# Side-chain swaps in a nanobody against an Asaia protein

The target is a C-type lysozyme inhibitor domain-containing protein from Asaia.

Target sequence: MIRKLTGAAIALTAMTAVASAHAETGDSLSIPLSSSTDIHRQTVSYNCKAKKGASSARLRAVLPEKIVKVSYINAGDISLAVLPVDGKTQIFTDVIAASGAKYAAAEYVWWSKGDDAMFSSEMDASAMLTCHEIKG

Starting nanobody, numbered sequentially: QVQLQESGGGLVQAGGSLRLSCAASGTDVNLQRAGWYRQAPGKERELVAGIKLSGSSWYADSVKSRFTISRDNAKNTVYLQMNSLKPEDTAVYYCAARSIYTPNGFYWGQGTQVTVSS

The two are predicted to dock like this:
């Protein structure tokens, strides 16, 4: 995957001063699965709001300022929620919960229930965001 | 959309057995993760047993070795075989499942009553 800078930067063709593009594509993560594994992906957009308090405000800053897009992926026994945290892609893996679909990555928890979700940190029980699905 | 319907509950003497069934119907009924939960009066709903698409399963400590979860993917049905039942197993038993096509939530059945008399 590593390519030299001269990687034939082919994408540059539209270099007409408008910054697009080029768009150099990002890297990806590939995970081999058993043959015949069905893969399903769905992206859901959320509007997230912090509860009152500095801890929740700091937690809100960890996610994108406006819309939070979460990609849910099911593949065989794998169930993931993928969303940006601190401007970087993070993969949250599902865990056992009494209701809804709960996912974790490091100290962070993304917990979806119907059209709603909660985002929290295990490092600060007072910090919580409430998120609501934005429907088209 | 997926609808779940439990059956097989009832009244049974302590030490007896019951087999619960959870039949899934609707559109896009490819169950991924499924499980059995129970709720006794005045208590919170708790996980009893879960099963993945592959058949891998897990159990609450209170039912381990007495209960067995299984699934028949061709019939879109999940089972809970309950042996050596105790009065403490008395509860409404709920089936819950996620379809591979509904990644952000679970569907729930209406529940079936299990009553174990001493």

All structures and binding changes here come from prediction, not experiment.

## 1. W58Y and G105Y

This mutant is predicted to bind far more strongly than the starting nanobody and becomes the current lead. In CDR2, Y58 rests on target I96, as tryptophan did. In CDR3, glycine only grazed target A101 and S112, whereas Y105 lies against target G114. A ring plausibly suits the exposed backbone of a glycine, but neither swap is tested alone.

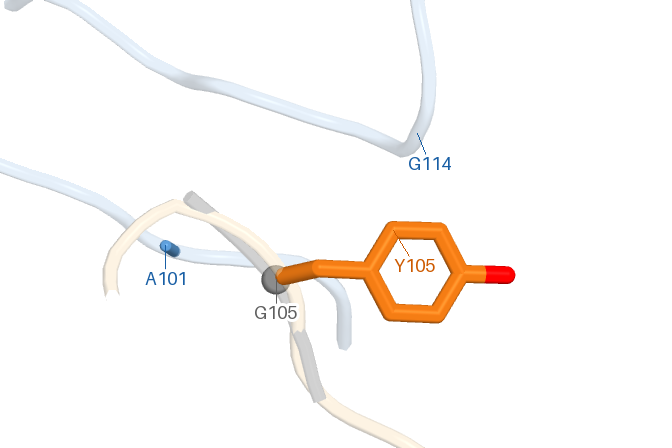
G105Y near target A101 and G114, with the old residue gray, the new orange and the target blue. Each close-up shows one of several predicted models, with close polar atoms joined by dashes; the text goes by what most predictions agree on, which may be fewer bonds.

## 2. T102R

At first glance, T102R seems neutral for predicted binding and is not kept. Like threonine, this CDR3 arginine only brushes target Q42, and its charge finds no partner.

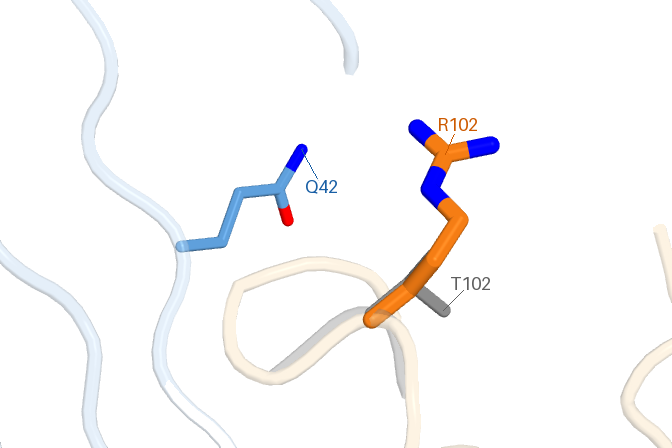
T102R beside target Q42.

## 3. S54R, Y101F and Y105F

Of the current lead and this mutant, the lead is the better predicted binder by far. The mutant cannot be placed reliably on the target, so its contacts are unknown. In the lead, S54 hydrogen-bonds to target D77, while Y101 and Y105 lie against target H40 and G114. Arginine may be too bulky to replace that serine, though the missing tyrosine hydroxyls could also matter.

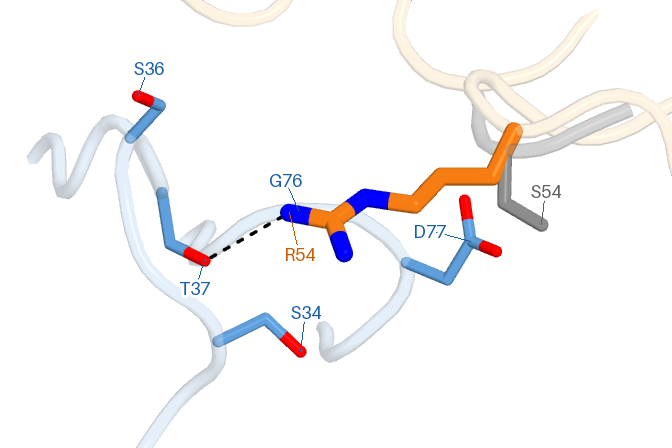
S54R with target S34, S36, T37, G76 and D77.

## 4. Q32F, T102R and N104Y

This mutant is a stronger predicted binder than the current lead and replaces it. In CDR1, F32 gives up glutamine's hydrogen bond to the target G76 backbone, but covers target S79 as well as N74. Y104 keeps asparagine's contacts with target Y72 and S112, and its longer side chain reaches target V44 and hydrogen-bonds to Q42.

R102 now forms a salt bridge with target D115, although the like-charged K135 is close. Since T102R alone was neutral, any benefit from it probably depends on the accompanying swaps.

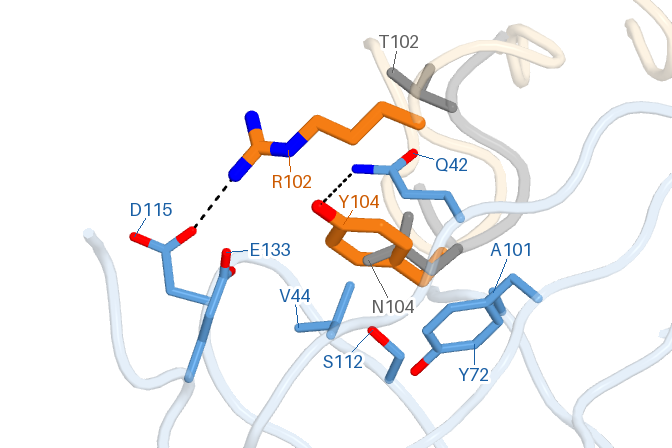
N104Y and T102R with target Q42, V44, Y72, A101, S112, D115 and E133.

## 5. F32L, L53G and Y58F

On a quick look, these swaps seem to hurt predicted binding badly and are dropped. L32 loses the ring's hold on target N74 and S79. G53 gives up leucine's packing on target G76 and its backbone hydrogen bond to D77, while F58 hardly reaches target I96. CDR1 and CDR2 loosen together, so no single swap can be blamed.

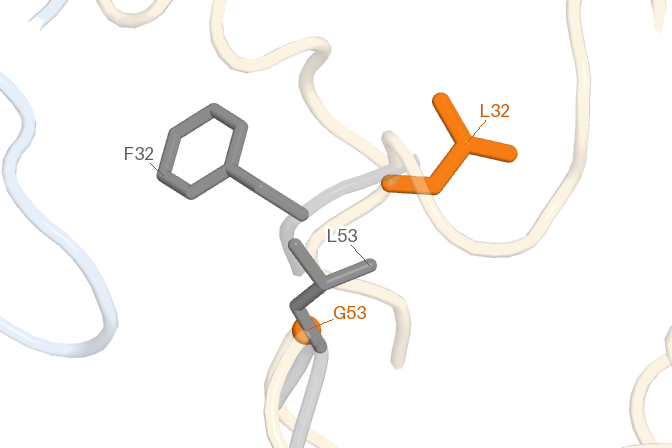
F32L and L53G, with the old binder overlaid on the new pose.

## 6. K52M, Y104N and F106E

Between the current lead and this mutant, neither is the better predicted binder, so the lead stays. M52 leans on target D77 as lysine did. N104 loses target Q42 and V44 but hydrogen-bonds to Y46 and S112. E106 keeps phenylalanine's contact with target G100, adds a hydrogen bond to its backbone and touches target S99. Gains and losses may cancel.

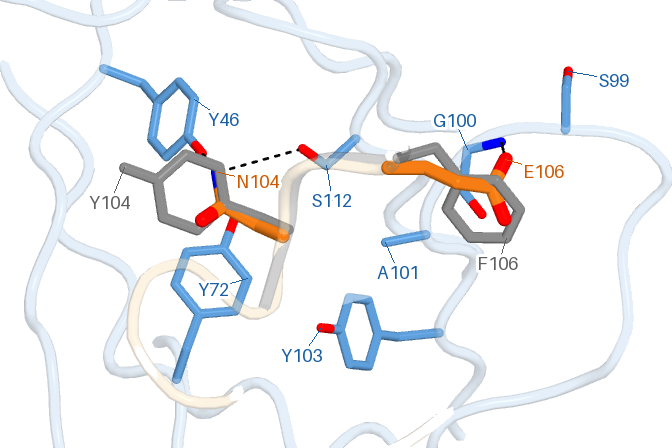
Y104N and F106E with target Y46, Y72, S99, G100, A101, Y103 and S112.

## 7. S57A

The S57A mutant is about equal to the current lead in predicted binding and is set aside. Neither serine nor alanine at this CDR2 position keeps in contact with the target.

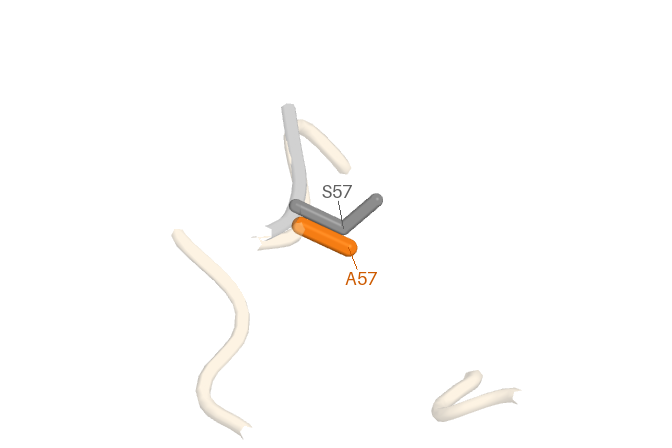
S57A, with no target residue near enough to show.

## 8. F32W and Y101S

A first look suggests that these swaps hurt predicted binding, and they are not kept. W32 hydrogen-bonds to the target G76 backbone and lies against D77 and S79, but leaves N74. S101 loses tyrosine's packing on target H40 and only skims Q42. Binder I100 also loses its backbone hydrogen bond to H40, so a looser grip there is a plausible cause, though W32 may contribute.

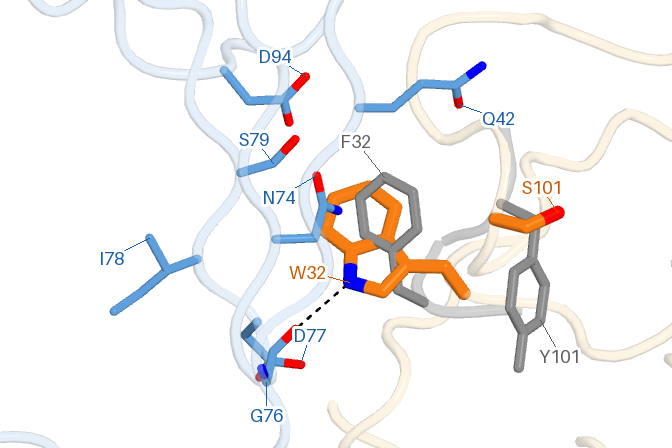
F32W and Y101S with target Q42, N74, G76, D77, I78, S79 and D94.

## 9. F106Q

Of the current lead and the F106Q mutant, the mutant is the better predicted binder and takes over. Glutamine still lies against target G100 and also hydrogen-bonds to its backbone, which phenylalanine cannot do. This lone swap suggests that the loop's exposed backbone rewards a polar partner.

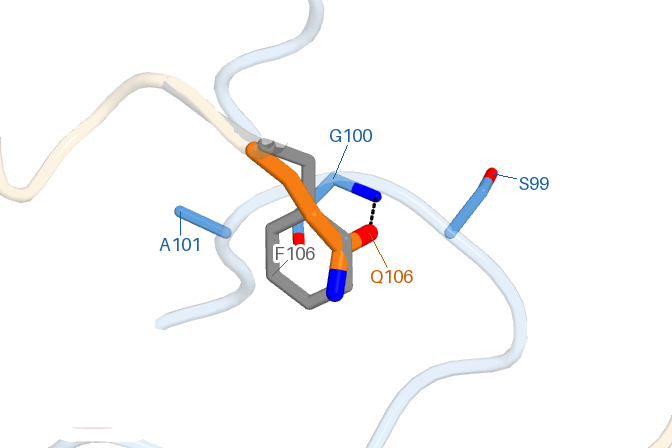
F106Q with target S99, G100 and A101.

## 10. D28I and K52L

This mutant is predicted to bind about as well as the current lead, which stays. CDR1 position 28 makes no lasting target contact with either side chain. L52 rests on target D77 as lysine did, suggesting that lysine offers mainly its hydrocarbon stem there.

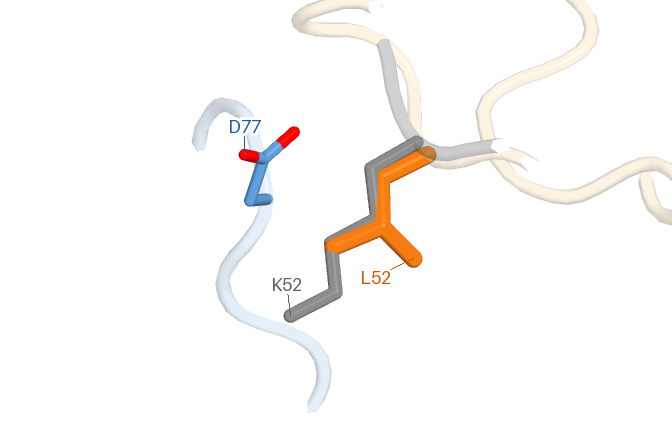
K52L beside target D77.

## 11. D28I, N30S and K52L

At a glance, this combination seems neutral for predicted binding and is not adopted. Binder positions 28 and 30 have no persistent target contact before or after, and L52 again takes over lysine's packing on target D77.

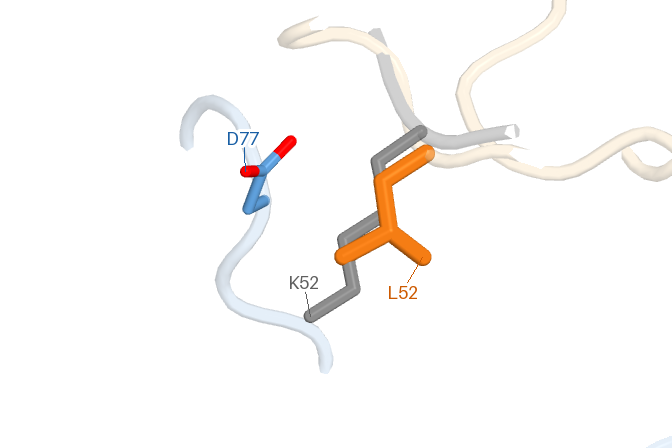
K52L and target D77.

## 12. N30S and K52L

Between the current lead and this mutant, prediction favors the lead. L52 still meets target D77, and position 30 still has no stable contact. However, binder F32 slips off target N74 and S79, and binder I100 loses its backbone hydrogen bond to target H40. The damage appears to be indirect.

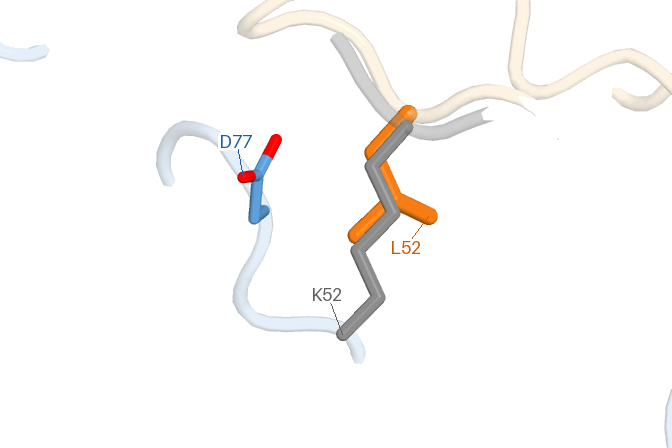
K52L next to target D77.

## 13. N30S

The N30S mutant is a weaker predicted binder than the current lead and is dropped. Neither asparagine nor serine holds the target, yet F32 again loses target N74 and S79. Binder R33 trades its hydrogen bond to the target D77 backbone for bonds to N74, G76 and I78. N30 may help shape CDR1, but only in some contexts: N30S was tolerated when D28I was present, which the contacts do not explain.

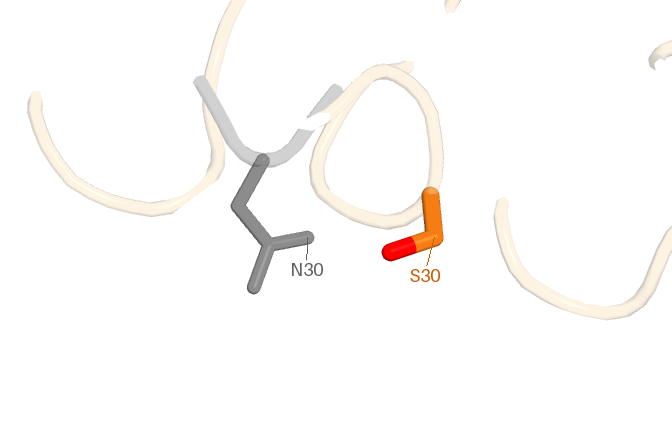
N30S, with the old binder overlaid on the new pose.

## 14. R98K, I100G and Y104T

On a quick pass, these CDR3 swaps seem to hurt predicted binding severely and are discarded. K98 keeps the positive charge but loses arginine's salt bridge to target D94 and hydrogen bond to target Y103, perhaps for want of the broad guanidinium group. Glycine at binder position 100 scarcely meets target H40, which isoleucine both packed against and bonded through its backbone. T104 retains target Y72 and hydrogen-bonds to the G114 backbone, but gives up Q42 and V44. Each swap could share the blame.

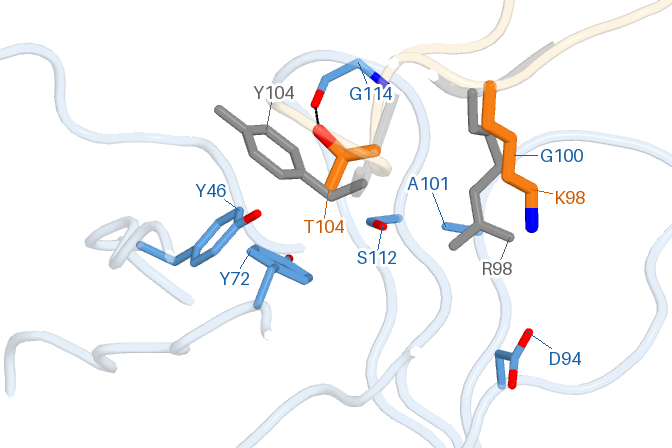
Y104T and R98K with target Y46, Y72, D94, G100, A101, S112 and G114.

## 15. S57A

Of the current lead, now carrying Q106, and its S57A mutant, neither is predicted to bind better, so S57 stays. Once again, neither side chain engages the target.

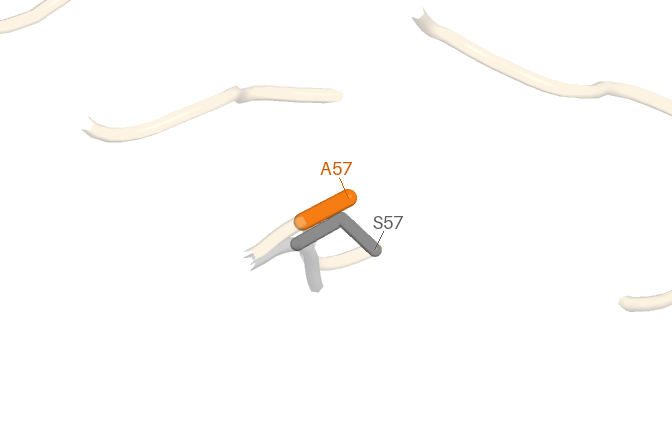
S57A, with no target residue close enough to draw.

## 16. K52L, Y104W and Q106E

This mutant is much the same as the current lead in predicted binding and is not kept. L52 preserves the contact with target D77. W104 covers target V44 and Y72 as tyrosine did, but packs against Q42 instead of hydrogen-bonding to it. E106, like glutamine, bonds to the target G100 backbone, and also touches target S99. These replacements appear to fill similar roles.

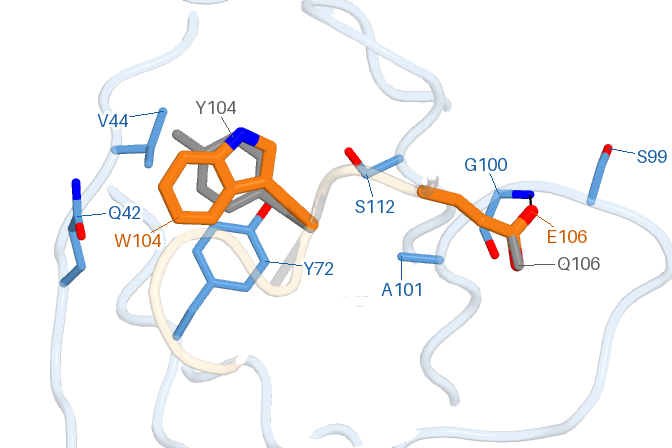
Y104W and Q106E with target Q42, V44, Y72, S99, G100, A101 and S112.

## What this target wants

The best design overall is mutant 9, carrying Q32F, W58Y, T102R, N104Y, G105Y and F106Q. It has a confidently modelled interface and is predicted to bind far better than the starting nanobody.

Final sequence: QVQLQESGGGLVQAGGSLRLSCAASGTDVNLFRAGWYRQAPGKERELVAGIKLSGSSYYADSVKSRFTISRDNAKNTVYLQMNSLKPEDTAVYYCAARSIYRPYYQYWGQGTQVTVSS

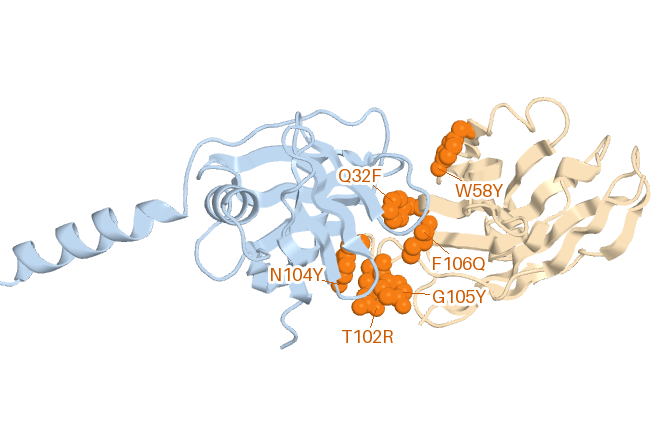
The final complex, with the target pale blue, the binder pale orange and side chains changed from the start as orange spheres.

The predictions favor aromatic binder residues spread across the target's strands and loops: F32 on N74 and S79, Y58 on I96, Y101 on H40, Y104 on V44 and Y72, and Y105 on G114. Binder I100 adds packing on H40, and L53 covers G76.

They also favor well-placed polar groups. Binder R33 and R98 pair with target D94, R102 pairs with target D115 and E133, and the small S54 bonds to target D77. The clearest single gain is glutamine at binder position 106, bonding to the target G100 backbone. Most other preferences rest on grouped swaps and are less certain.

Binder position 52 accepts leucine or methionine, 57 accepts alanine, and 104 tolerates tryptophan or asparagine in the combinations tried. The predictions argue against N30S without D28I, against combinations that shrink the side chains at 32, 53, 98, 100 or 101, and against pairing a bulky residue at 54 with loss of the hydroxyls at 101 and 105.